User: The target is the ribosomal-processing cysteine protease Prp from Ezakiella: MIVVTLFKNEKGFYGFRSQGHAGYDDYGKDIVCAAVSVLTHTVYRSAIVNCQLKKGDYTEKMIEDDDESLMEFISKVQSDDLDLIMRTLLEGVKSLVESYGQFVRLEMEE
The starting antibody Fv: VH: EVQLVESGGGLVQPGGSLRLSCEASEIPFFLYYMNWVRQAPGKGLEWVSIITMRGYTNYADSVKGRFTISRDNSKNTMYLQMNSLRAEDTAVYYCARRRRGRPFDFWGQGTLVTVSS VL: QSVLTQPPSVSAAPGQKVTISCSGSSSNVDLRRLSWYQQLPGTAPKLLIYDSSKRASGIPDRFSGSKSGTSATLGITGLQTGDEADYYCGTYDSSLKAWVFGGGTKLTVL

Folding the sequences together gives this model.
Amino acid sequence: MIVVTLFKNEKGFYGFRSQGHAGYDDYGKDIVCAAVSVLTHTVYRSAIVNCQLKKGDYTEKMIEDDDESLMEFISKVQSDDLDLIMRTLLEGVKSLVESYGQFVRLEMEE
Amino acid sequence: EVQLVESGGGLVQPGGSLRLSCEASEIPFFLYYMNWVRQAPGKGLEWVSIITMRGYTNYADSVKGRFTISRDNSKNTMYLQMNSLRAEDTAVYYCARRRRGRPFDFWGQGTLVTVSS
Amino acid sequence: QSVLTQPPSVSAAPGQKVTISCSGSSSNVDLRRLSWYQQLPGTAPKLLIYDSSKRASGIPDRFSGSKSGTSATLGITGLQTGDEADYYCGTYDSSLKAWVFGGGTKLTVL
Repeated sequence: MIVVTLFKNEKGFYGFRSQGHAGYDDYGKDIVCAAVSVLTHTVYRSAIVNCQLKKGDYTEKMIEDDDESLMEFISKVQSDDLDLIMRTLLEGVKSLVESYGQFVRLEMEE
Repeated sequence: EVQLVESGGGLVQPGGSLRLSCEASEIPFFLYYMNWVRQAPGKGLEWVSIITMRGYTNYADSVKGRFTISRDNSKNTMYLQMNSLRAEDTAVYYCARRRRGRPFDFWGQGTLVTVSS
Repeated sequence: QSVLTQPPSVSAAPGQKVTISCSGSSSNVDLRRLSWYQQLPGTAPKLLIYDSSKRASGIPDRFSGSKSGTSATLGITGLQTGDEADYYCGTYDSSLKAWVFGGGTKLTVL
């Protein structure tokens, strides 16, 4: 199970966490893992580049091995551009949940 | 037909550098964890390094700090930059692919690296 | 030395049966995901068995795998001279966060 969590407050969305793997041995589950990986990496890069974030403006964790999969990005700086980028991730994950809900779950955290 | 083709091997002096390449064809390259596995003459297989889909890297302790793995998904190519080479790095270097929790289902033919004075 | 221990050599006559063992030296080695590889002289390794007991595509049913306790076993029946090769077990080690191979077993068919 992959769990994607969006972080939000009254100013909007400001980060995300992706944890887990869709499955171990099934070919179709690899597609879900790949889709989440591309979405989260794209949004991570877009947030840094397009919101012009500097090293002190955000925190990150990234683990990817056979036992663990974790990607976490939290911005200390909020903007309408960052909110829009995070909402892009939200819509992408919603689409995956609609088709692959047994392998991926969407959560919100305030 | 899946193909993994290694190149860049050769003879080099101790302390020298080489850059290995592995070009993949007929695969969705970005889905795979790409690996280097080496085999010294007359010895067994030794895992060397991995680069994952998201670019997370790991190395065997014997090469950590000296070797750097990288990938260019636009060229379906993985690289191994080998610096500060030692005699014990002499081996055939294989490119091998796997997915998370899965075995090495395809291997290249290997490229020979010889580190000798 | 190696986290996975194999006998250095085994031998049997054509038509006979042989087994090759692979013993884990710690509980961090997941034998459920253990795989076996055949290396013919002068060639690259080839996947034979994955998930300890499942044959890779195109592998004849005279190759089999099993596990018990801390040990895995490759079985080869109906030995042919073309089976003369080195055989390696391998799996992910959670403690090392890295792949490990056994030392290899040379099979001689005489």
How does it sit?

Model: All structures and binding effects here are computed, with no experimental measurements. Numbering is sequential along each chain; binder residues carry HC (heavy chain) or LC (light chain), and unprefixed residues are the target's.

The binder faces an acidic stretch, E64 to E68. HC Y33, HC T52 and HC Y56 surround E64, while HC R54 reaches helical S37 and T40. HC R98 pairs with D66, HC R99 with D30, and LC K97 with D65 and E68. LC Y92 lies against D66 and D67.

User: What does HC R100K + HC G101T do?

Model: It ranks about level with the reference, the best design so far, which remains the start. The lysine loses arginine's contacts with H21 and Y24 but hydrogen-bonds to the D65 backbone. The threonine rests against Y24 and D66, perhaps compensating.

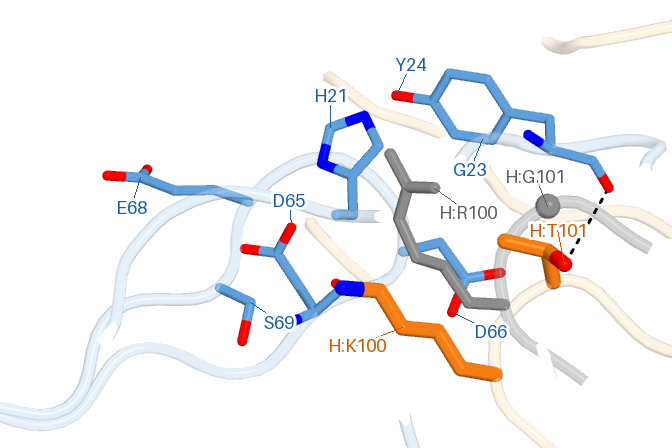
HC R100K + HC G101T near target H21, Y24, D65 and D66, with old side chains gray, new ones orange and target residues blue. Here and below, any dashes link polar atoms that lie close in one sampled model; the text counts only contacts that most of the models share.

User: And HC Y56L + LC Y92S?

Model: This mutant underperforms in silico, and its placement is uncertain. The tyrosines cover E64, D66 and D67 in the reference, so smaller side chains may leave too little contact surface.

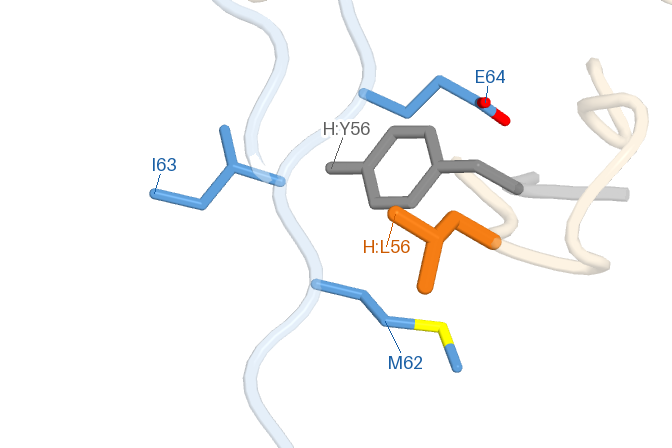
HC Y56L beside target M62, I63 and E64.

User: How about HC R54H + HC R102F?

Model: Predicted affinity falls, with no reliable binding mode. HC R54 normally hydrogen-bonds to S37 and T40, and HC R102 to the D25 backbone. Removing two positive charges opposite an acidic surface may be the cost.

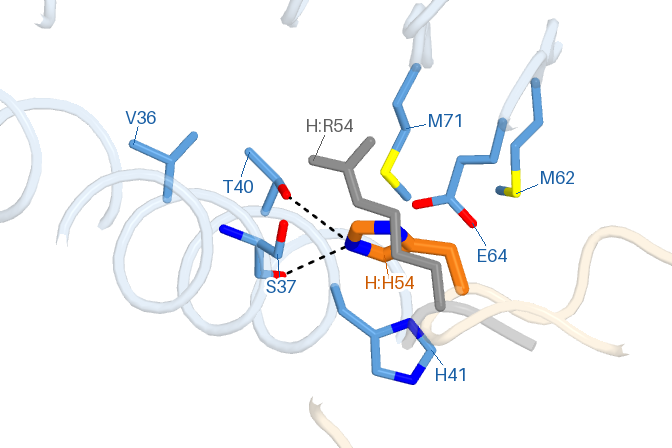
HC R54H near target S37, T40 and E64.

User: What about HC R54Q + LC S94K?

Model: It ranks worse. Glutamine keeps the hydrogen bond to S37 but loses T40 and M71. The lysine touches D67 without forming a salt bridge, and serine's hydrogen bond there is gone. Either loss could matter.

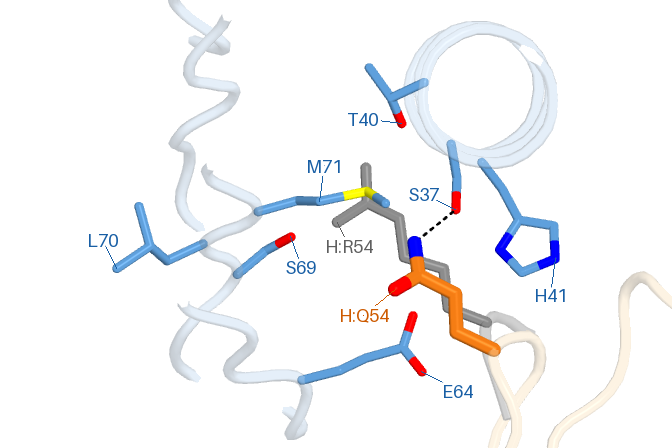
HC R54Q near target S37, T40 and M71.

User: And HC R54F + HC G101R?

Model: Predicted affinity holds about steady. Phenylalanine trades the arginine's hydrogen bonds for packing along the helix at S37, V38 and H41. The new arginine bonds to H21 and the D66 backbone, possibly offsetting that trade while preserving overall charge. The reference stays.

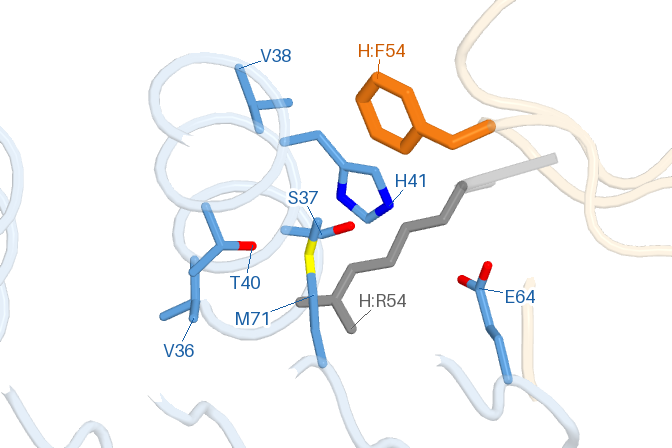
HC R54F near target S37, V38 and H41.

User: What happens with HC R98N + LC Y92E?

Model: It ranks far worse and cannot be placed with confidence. Asparagine cannot keep the salt bridge to D66, and glutamate puts negative charge where tyrosine meets D66 and D67. Repulsion is a plausible contributor.

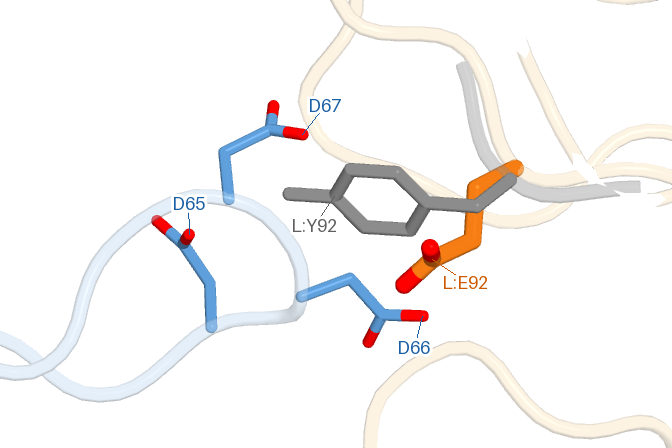
LC Y92E, overlaid on the reference pose, near target D65, D66 and D67.

User: And HC R54F + HC R99M?

Model: Predicted affinity falls, leaving the docking unresolved. The edits remove the arginines that bond to S37, T40 and D30. Unlike in the previous HC R54F mutant, no new arginine replaces the charge, which may explain the difference.

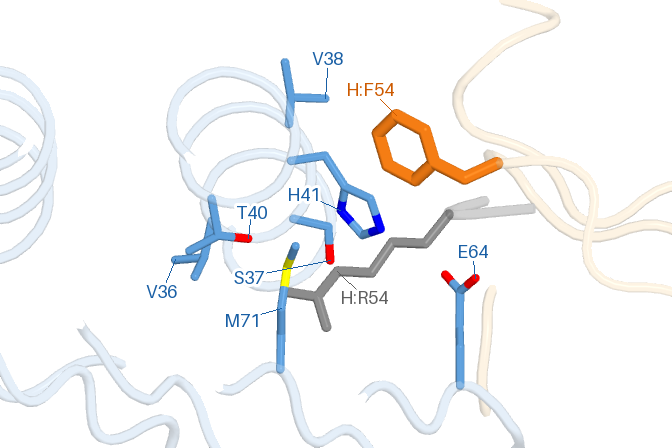
HC R54F beside target S37, T40 and H41.

User: How does HC T52I + LC K97R fare?

Model: It underperforms heavily in silico, without a dependable pose. Isoleucine lacks threonine's hydroxyl for E64 and is larger. Arginine keeps the charge facing D65 and E68 but changes its shape. The old contacts alone don't explain so large a drop.

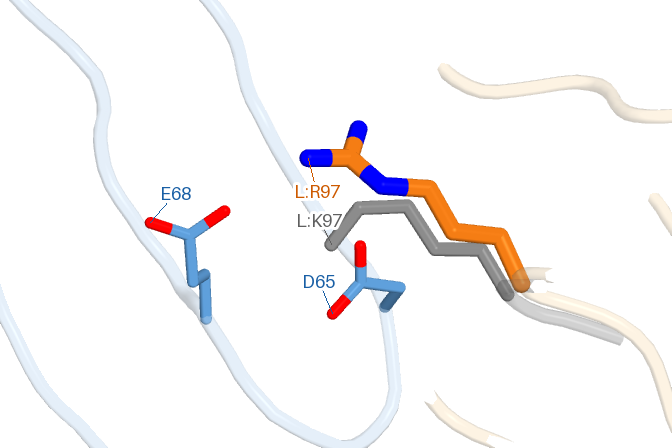
LC K97R, overlaid on the reference pose, near target D65 and E68.

User: And HC T52I + HC R99D?

Model: This one ranks far worse, with no trustworthy arrangement. Aspartate replaces D30's salt-bridge partner with a like charge. Isoleucine may also crowd E64, though it is never tested alone.

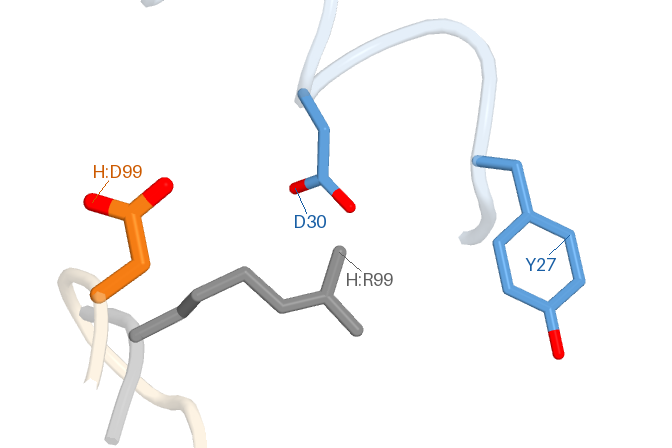
HC R99D near target Y27 and D30.

User: What about HC R99T + LC D51H?

Model: Predicted affinity is essentially unchanged, and neither edit is kept. Threonine gives up the D30 salt bridge, while histidine grazes Y24 from a position previously without steady contact. That bridge seems dispensable here, although removing a negative charge may compensate.

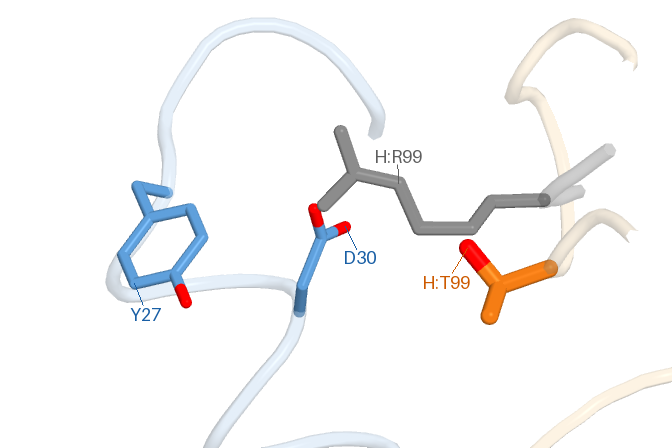
HC R99T near target Y27 and D30.

User: And LC D51Y + LC K97G?

Model: The mutant ranks worse, and its orientation is unclear. LC D51 has no steady contact to lose, whereas glycine erases the salt bridges to D65 and E68, making it the likelier cause.

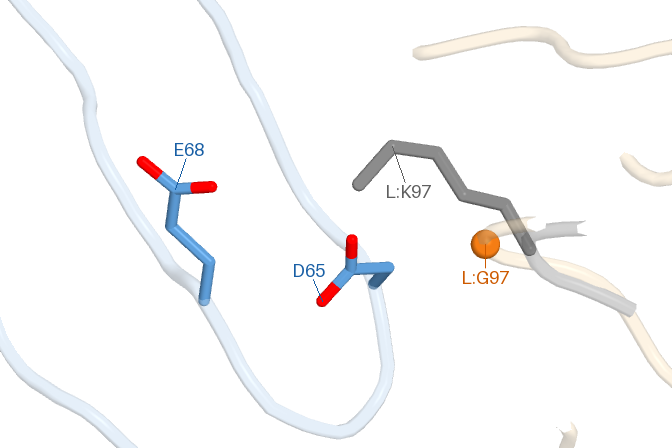
LC K97G near target D65 and E68.

User: What does HC Y56N + HC R102T do?

Model: It underperforms in silico. Asparagine still touches E64 and adds a hydrogen bond to the M62 backbone, but threonine loses the D25 backbone bond and only brushes G28. The binder shifts, and both HC R100 and LC R33 lose their packing against Y24, which may outweigh the new bond.

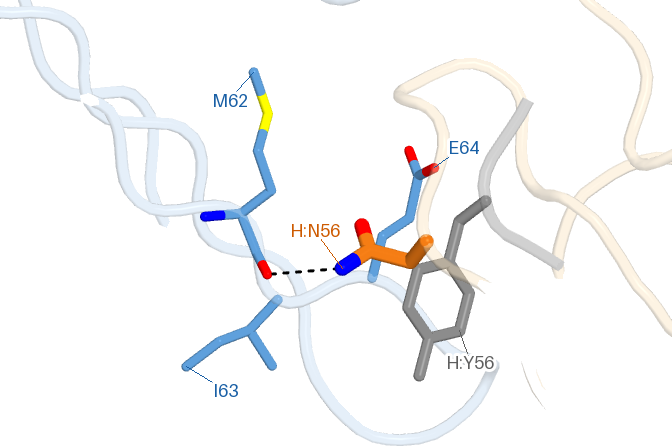
HC Y56N beside target M62, I63 and E64.

User: How about HC Y33W + LC Y92W?

Model: Predicted affinity rises sharply, and this becomes the reference. HC W33 covers D65 as well as E64. LC W92 spans D65 to D67 and hydrogen-bonds to D67. The broader rings appear to suit this stretch, despite HC R100 and HC G101 losing contacts with D66. Their individual shares are unknown.

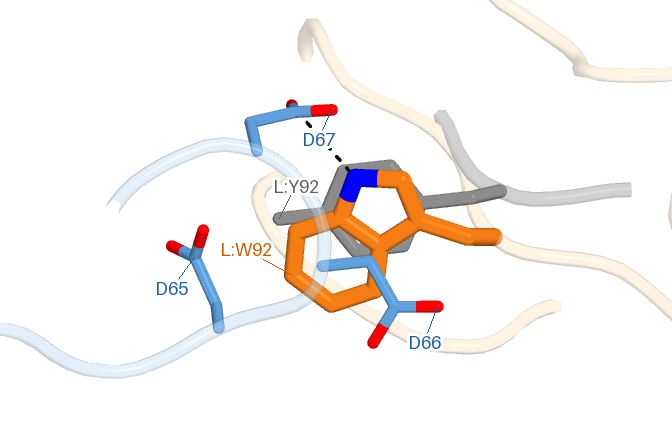
LC Y92W against target D65, D66 and D67.

User: From there, what about HC R54F + LC W92Y?

Model: It ranks far worse than the new reference. There, HC R54 forms a salt bridge with E64 and hydrogen bonds to T40 and S69; phenylalanine only packs against the helix. Tyrosine gives up D65 and the D67 hydrogen bond. Both edits may contribute.

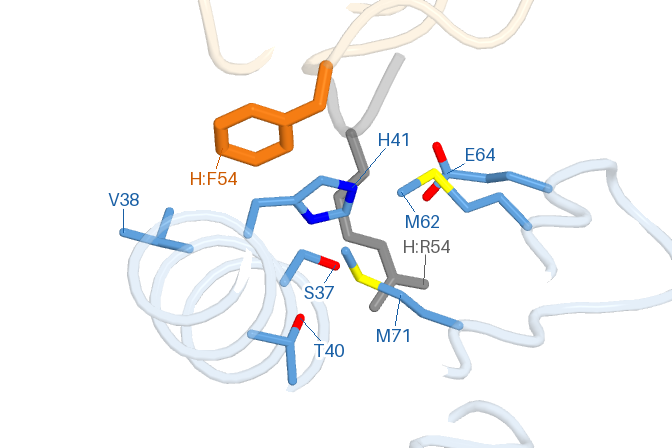
HC R54F near target S37, T40, H41 and E64.

User: And HC F30Y + HC T52V?

Model: It outperforms the reference in silico and replaces it. Tyrosine only grazes V38 and H41, where phenylalanine packs against V38. Valine stays against E64 without threonine's hydrogen bond. Meanwhile HC R100 gains a salt bridge with E64, and HC M53 reaches H41, so the benefit may be indirect.

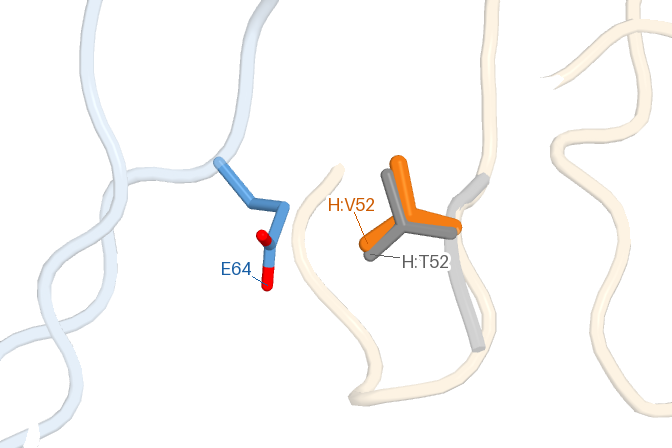
HC T52V beside target E64.

User: What about HC Y30G + HC R98T?

Model: Predicted affinity falls steeply, and no convincing pose emerges. Threonine removes the D66 salt bridge. Glycine sacrifices only light contact with V38 and H41, but could loosen its loop. The reference stands.

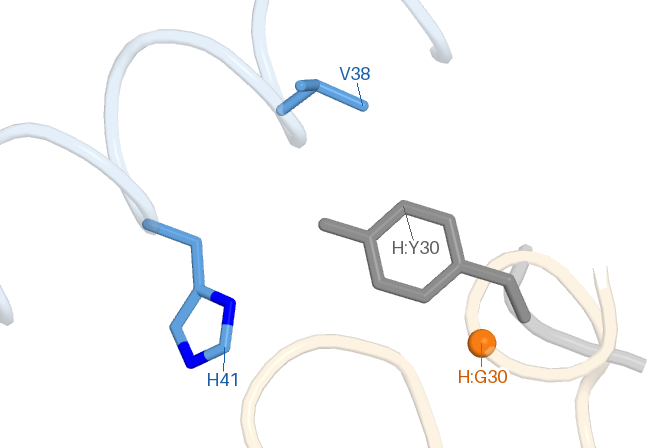
HC Y30G, overlaid on the reference pose, near target V38 and H41.

User: Which design comes out best?

Model: The one carrying HC F30Y + HC Y33W + HC T52V + LC Y92W. It ranks far better than the start, with moderate confidence in its predicted interface.

Its sequence: VH: EVQLVESGGGLVQPGGSLRLSCEASEIPFYLYWMNWVRQAPGKGLEWVSIIVMRGYTNYADSVKGRFTISRDNSKNTMYLQMNSLRAEDTAVYYCARRRRGRPFDFWGQGTLVTVSS VL: QSVLTQPPSVSAAPGQKVTISCSGSSSNVDLRRLSWYQQLPGTAPKLLIYDSSKRASGIPDRFSGSKSGTSATLGITGLQTGDEADYYCGTWDSSLKAWVFGGGTKLTVL

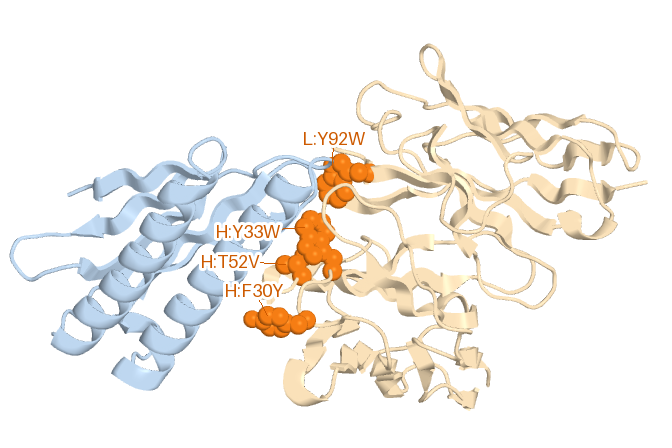
The final complex, with the target pale blue, the binder pale orange and side chains that differ from the start as orange spheres.

User: What does this target want from a binder?

Model: The predictions favor broad aromatic rings and positive charges around E64 to E68, though paired edits leave individual roles inferred. That means tryptophan at HC 33 and LC 92, tyrosine at HC 56, and serine at LC 94 to bond with D67. Arginine suits HC 98 opposite D66, and lysine suits LC 97 opposite D65, D67 and E68. In the best design, HC R54 links the helix to E64, HC R100 also pairs with E64, and HC R102 pairs with D30.

Compact valine fits at HC 52, alongside tyrosine at HC 30, while both mutants with isoleucine at HC 52 rank far worse. HC 99 can tolerate threonine, at least with LC D51H. The predictions discourage adding acids opposite the target's aspartates, shrinking the interface aromatics, and removing positive charge without replacing it.